Biochemist: The target is the bifunctional pyr operon transcriptional regulator/uracil phosphoribosyltransferase PyrR, from a Bacteroidota bacterium.

Target sequence: MERVVAQGDQVGLSLRRMAWQIAERGESFVLVGLEPRGSRLAQWLKALLEGVLQTAIPMGTLDVTLWRDDLHHRRKLRIPRPAHLPFAIEGQRIWLVDDVLYTGRTVRAALDALREWGRPAWVRLAVLVERRGLREFPIVPDCVGFVLDTAPEERVQVLLEPKPLIRLHASYE

Starting minibinder: MTKKEIFEAFNDFIGLRTLRHFREHPEKESIEVDYEIYKDKKSGLWTLDLKIDDKKYTVAESNVAGEVEYLRNN

Structural biologist: Every structure and outcome here is computed rather than measured.

Biochemist: Could methionine in place of the binder's Phe7, with phenylalanine in place of Gly15, give it a tighter predicted hold?

Structural biologist: No, a far looser one. In the starting design, our parent sequence, helix residue Phe7 makes no steady contact and Gly15 only grazes target Trp67. The variant cannot be placed reliably, and those sparse contacts don't explain why.

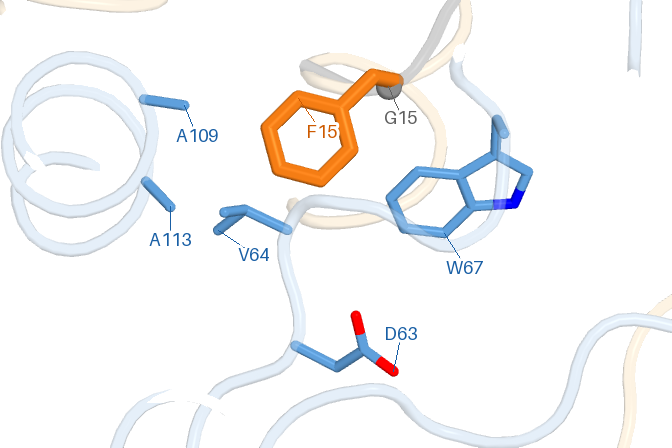
Phenylalanine in place of Gly15, overlaid on the parent's pose near Trp67 and Ala113, with the old side chain gray, the new orange and target residues blue. The close-ups each come from a single predicted structure, whose polar contacts are dashed; a bond that most other predictions lack is treated as absent in the text.

Biochemist: With threonine in place of Glu27 and tyrosine in place of Glu29, is the predicted binding stronger or weaker?

Structural biologist: Much weaker, with no dependable placement. Both sit in a binder loop, where Glu27 brushes target Arg81 and Glu29 pairs backbones with it. Removing two acids near an arginine may cost attraction.

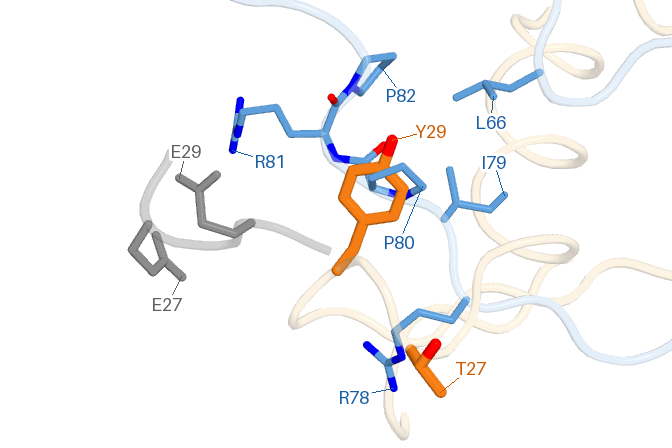
Threonine and tyrosine in place of Glu27 and Glu29, overlaid near target Arg81.

Biochemist: Would methionine in place of Phe7 and aspartate in place of Glu36 loosen the predicted grip?

Structural biologist: No, it tightens. Neither old residue holds a steady contact. Now the binder's flexible Met7 rests against target Leu71, and Asp36, on its first strand, forms a salt bridge with target Arg74. Either gain could be responsible. This becomes the parent sequence.

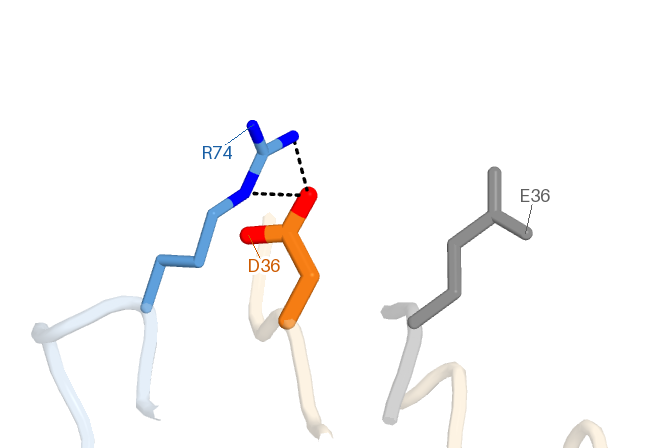
Aspartate in place of Glu36, beside target Arg74.

Biochemist: Are lysine in place of Leu19 and asparagine in place of Asp34 predicted to be beneficial, detrimental or neutral?

Structural biologist: Strongly detrimental, so the parent stays. Binder Leu19 nestles among target Trp67, Pro82, Ala113 and Trp117, while Asp34 lies against target Lys76. No clear complex emerges, plausibly because a charge suits that hydrophobic patch poorly.

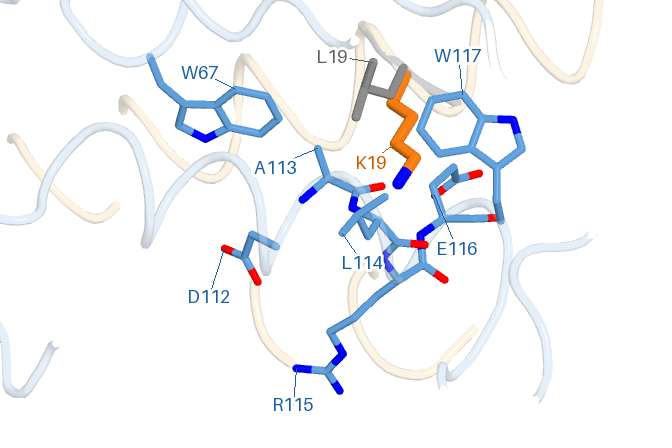
Lysine in place of Leu19, overlaid near target Trp67, Ala113 and Trp117.

Biochemist: Could leucine in place of Lys3 and asparagine in place of Arg23 tighten the modelled hold?

Structural biologist: No, it loosens greatly and the arrangement becomes uncertain. Binder Lys3 has no regular partner, but Arg23 forms a salt bridge and a backbone hydrogen bond with target Glu116. Short, neutral asparagine probably cannot replace both.

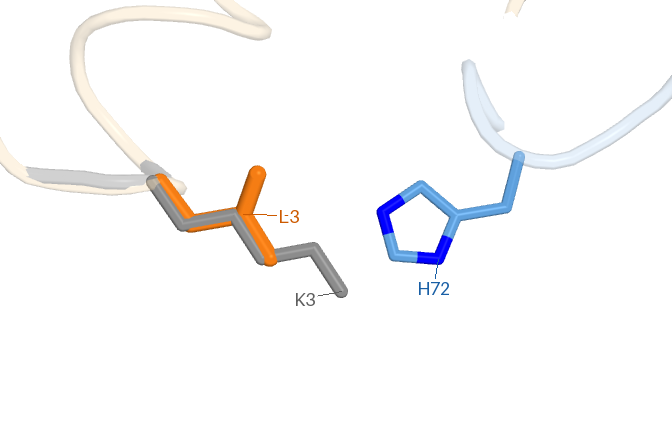
Leucine in place of Lys3, overlaid with target His72 shown.

Biochemist: Do tryptophan in place of Met7 and arginine in place of Thr18 make a stronger or weaker predicted binder?

Structural biologist: A weaker one. Position 7 keeps target Leu71 and adds His73; position 18 keeps Leu66 and adds Ile79. However, binder Phe22 loses Ile79, so the long arginine may be displacing a useful hydrophobic contact.

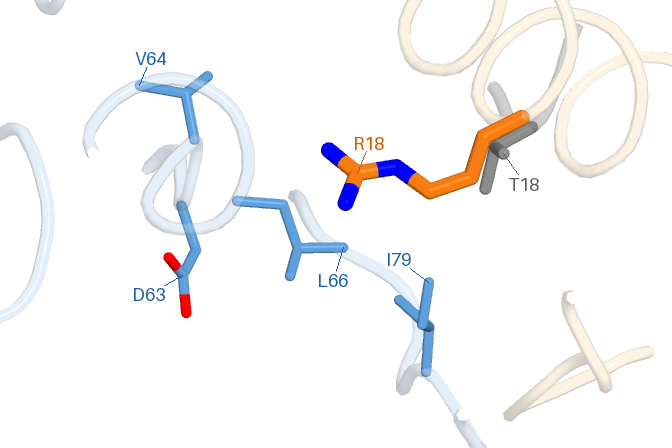
Arginine in place of Thr18, near target Leu66 and Ile79.

Biochemist: Would tryptophan in place of both Pro26 and Ile37 loosen the computed grip?

Structural biologist: Yes, severely. The binder's Pro26 backbone hydrogen-bonds to target Arg81, and Ile37 leans on target Leu71. The variant finds no convincing position; the large rings may disturb the loop or strand.

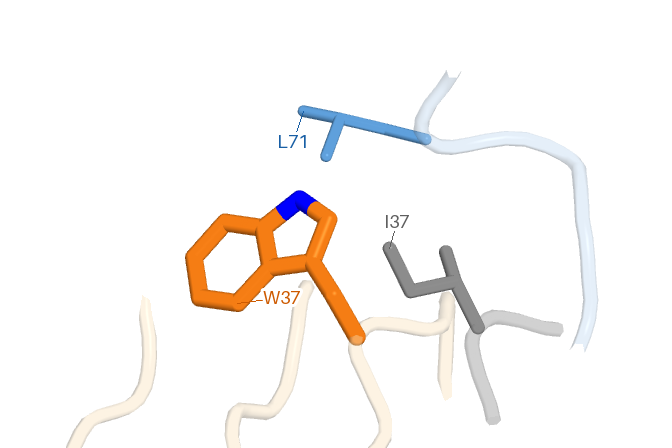
Tryptophan in place of Ile37, overlaid near target Leu71.

Biochemist: Which predicted label fits arginine in place of Lys4 with valine in place of Glu8?

Structural biologist: Highly detrimental, with the complex unresolved. On the binder's helix, Lys4 has no lasting contact, whereas Glu8 makes a salt bridge to target Arg105 that valine cannot form.

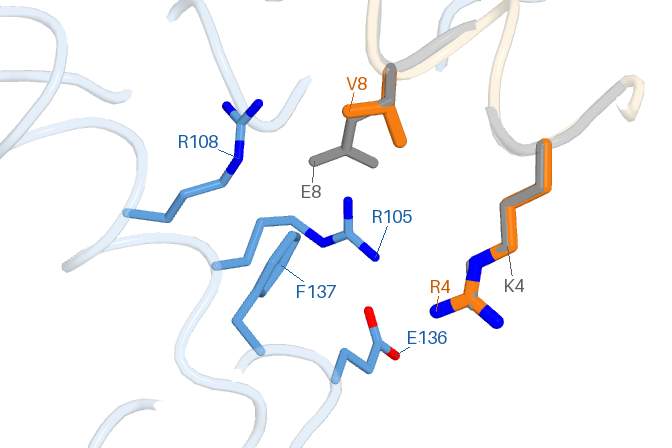
Arginine and valine in place of Lys4 and Glu8, overlaid near target Arg105 and Arg108.

Biochemist: Could isoleucine in place of Glu8 and glutamine in place of Glu29 strengthen the predicted hold?

Structural biologist: No, it is far looser, without a trustworthy orientation. The binder gives up acids near target Arg105 and Arg81, which may matter on such a basic surface.

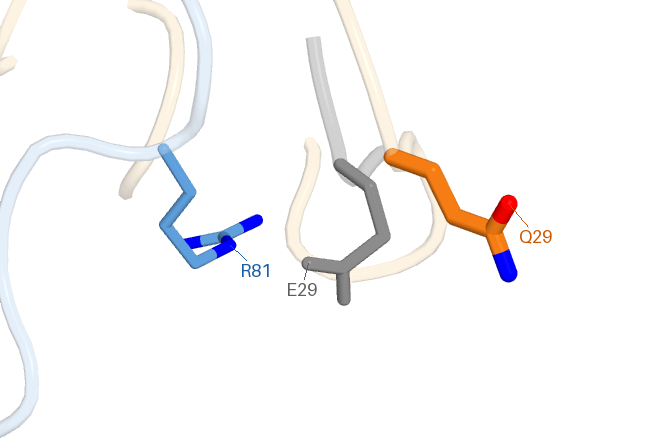
Glutamine in place of Glu29, overlaid near target Arg81.

Biochemist: With glutamate in place of Asp12 and arginine in place of Asp34, is the expected binding stronger or weaker?

Structural biologist: Far weaker, and the placement is doubtful. Binder Asp12 pairs with target Arg108 but lies near the like-charged Asp112. Glutamate keeps that charge, while arginine at 34 could repel target Lys76.

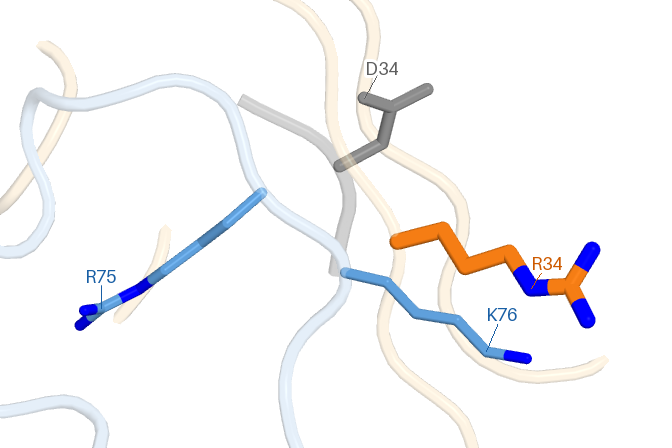
Arginine in place of Asp34, near target Arg75 and Lys76.

Biochemist: Would leucine in place of Gly15 and arginine in place of His25 cost predicted grip?

Structural biologist: Yes, a great deal, leaving no settled complex. Binder Gly15 skims target Leu66 and Trp67, and the His25 backbone bonds to target Arg81. Another arginine there may be repelled.

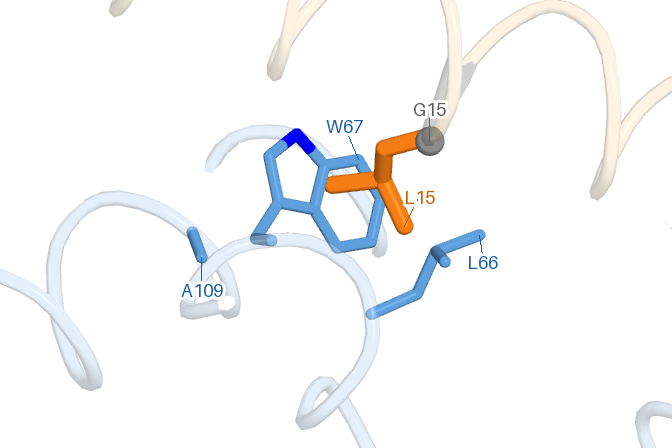
Leucine in place of Gly15, overlaid near target Leu66 and Trp67.

Biochemist: How would the predictions label proline in place of Asp12 with asparagine in place of Phe22?

Structural biologist: Very detrimental, with no secure docking. Proline forfeits the salt bridge to target Arg108 and may kink the binder's helix. Asparagine removes a ring that covers target Ile79 through Pro82.

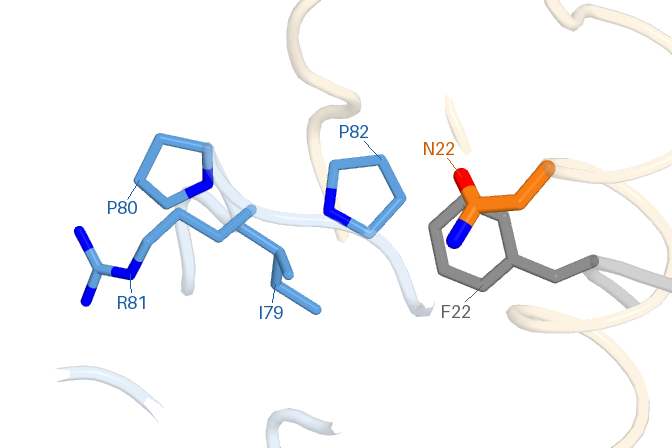
Asparagine in place of Phe22, near target Ile79 through Pro82.

Biochemist: Could valine in place of Glu8 and tyrosine in place of Arg72 tighten the computed hold?

Structural biologist: No, it is much looser and the position is unclear. Arg72, on the binder's second helix, pairs with target Asp112, though near the positive Arg108 and Arg115. Both changes remove salt bridges, perhaps outweighing any relief from repulsion.

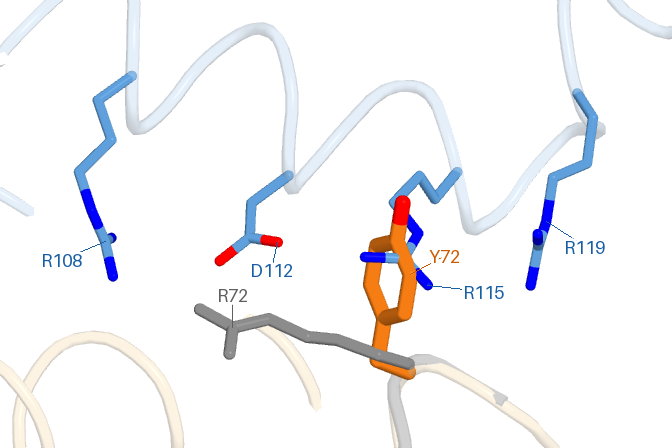
Tyrosine in place of Arg72, overlaid near target Asp112 and Arg115.

Biochemist: Do tryptophan in place of His25 and aspartate in place of Glu29 give stronger or weaker predicted binding?

Structural biologist: Much weaker, with no credible fit. Both binder residues meet target Arg81 through their backbones. Aspartate preserves the charge, so loop shape may matter more than acidity.

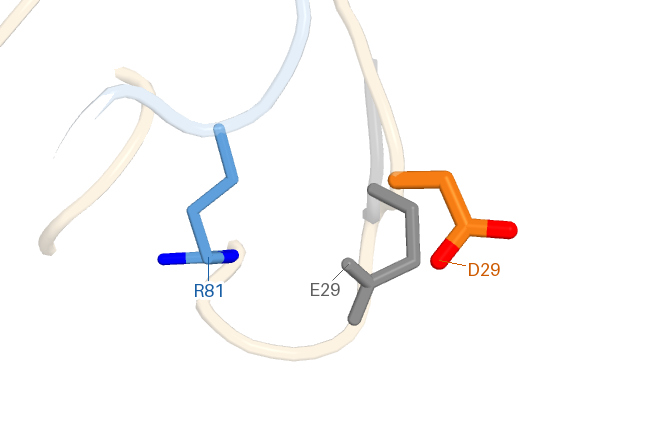
Aspartate in place of Glu29, overlaid near target Arg81.

Biochemist: Would valine in place of Phe22 and isoleucine in place of Pro26 loosen the modelled grip?

Structural biologist: Yes, drastically, and no arrangement stands out. Valine is hydrophobic but may be too small to span target Ile79 through Pro82, and losing proline could relax the binder's loop.

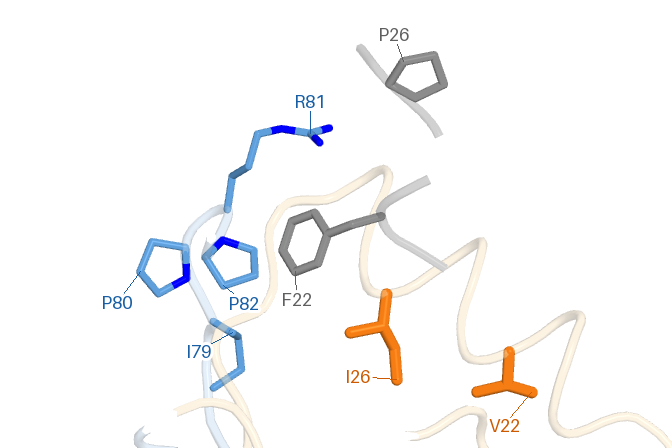
Valine and isoleucine in place of Phe22 and Pro26, overlaid near target Ile79 through Pro82.

Biochemist: Are asparagine in place of His25 and glycine in place of Pro26 expected to be beneficial, detrimental or neutral?

Structural biologist: Severely detrimental, with the docking undetermined. Both binder positions offer backbone hydrogen bonds to target Arg81, and a more flexible loop might align them poorly.

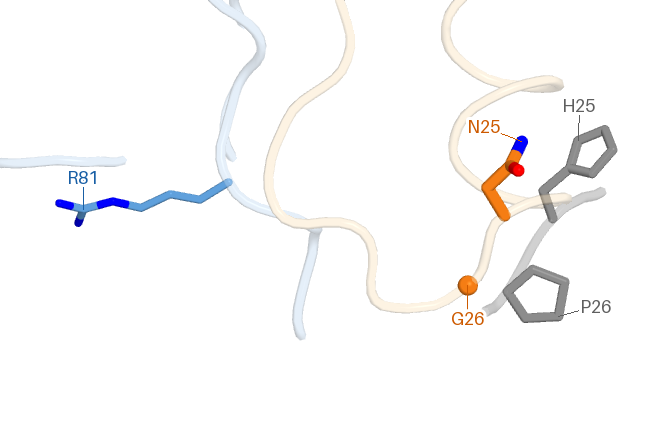
Asparagine and glycine in place of His25 and Pro26, near target Arg81.

Biochemist: Could methionine in place of Leu19 and leucine in place of Ile31 give a tighter predicted hold?

Structural biologist: Yes, a tighter hold. Binder Met19 keeps target Trp67, Pro82 and Ala113 but loses Trp117, while Leu31 preserves backbone pairing with target Ile79. Binder Asn11 gains a hydrogen bond to the target's Arg68 backbone, and binder Asn73 loses one to Arg115. These trades don't clearly explain the gain. Both changes join the parent sequence.

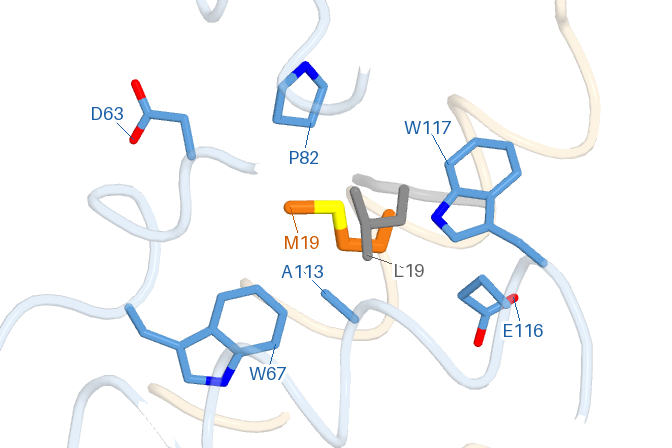
Methionine in place of Leu19, among target Trp67, Pro82 and Ala113.

Biochemist: Do histidine in place of Asn11 and phenylalanine in place of Gly15 make a stronger or weaker predicted binder?

Structural biologist: A stronger one, and both are kept. Position 11 leaves target Trp67 and Arg68 to lie against Leu71 and His72, hydrogen-bonding to the latter's backbone. Where glycine hardly reached the target, Phe15 meets Val64, Trp67, Ala109, Asp112 and Ala113, apparently filling a mostly hydrophobic hollow. The same phenylalanine appears in the first trial's far weaker variant, so its effect seems to depend on the surrounding sequence.

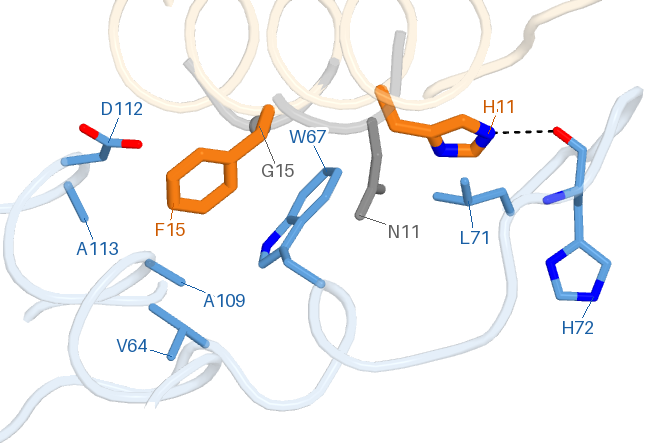
Histidine and phenylalanine in place of Asn11 and Gly15, near target Trp67, Leu71, His72 and Ala113.

Biochemist: Which design is best overall?

Structural biologist: That last one, predicted to bind far better than the start, with a confidently modelled interface. It carries Met7, His11, Phe15, Met19, Leu31 and Asp36.

Final sequence: MTKKEIMEAFHDFIFLRTMRHFREHPEKESLEVDYDIYKDKKSGLWTLDLKIDDKKYTVAESNVAGEVEYLRNN

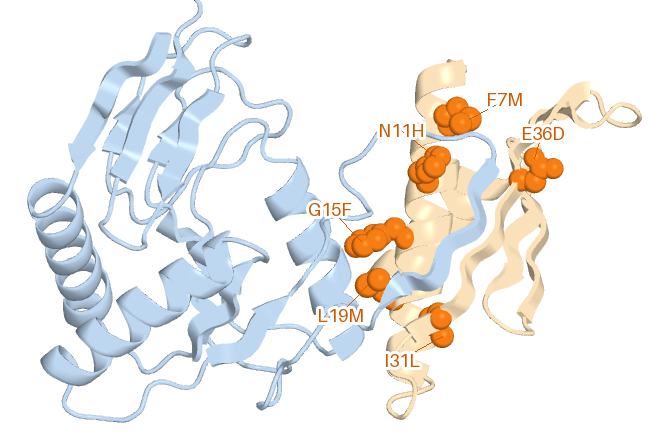
The final complex, with the target pale blue, the binder pale orange and the changed side chains as orange spheres.

Biochemist: What does this target want from a binder?

Structural biologist: The predictions favor a helix with hydrophobic side chains: Met7 against target Leu71, Phe15 and Met19 around Trp67 and Ala113, and Phe22 across Ile79 through Pro82. Binder His11 adds a hydrogen bond to target His72. Alongside, binder residues 29 to 37 pair backbones with the target's His73 to Arg81 stretch, and the loop at 25 to 29 cradles Arg81.

They also favor complementary charges: binder Asp12 with target Arg108, Glu32 with Lys76 and Arg78, Asp36 with Arg74, Arg20 and Arg23 with Glu116, and Arg72 with Asp112. Variants that alter the loop, shrink Phe22, put a charge at 18 or 19, or remove the acid at 34 all fare worse. So do those replacing Glu8, although the best design loses its salt bridge to target Arg105. Since changes come in pairs, each of these cautions is an inference.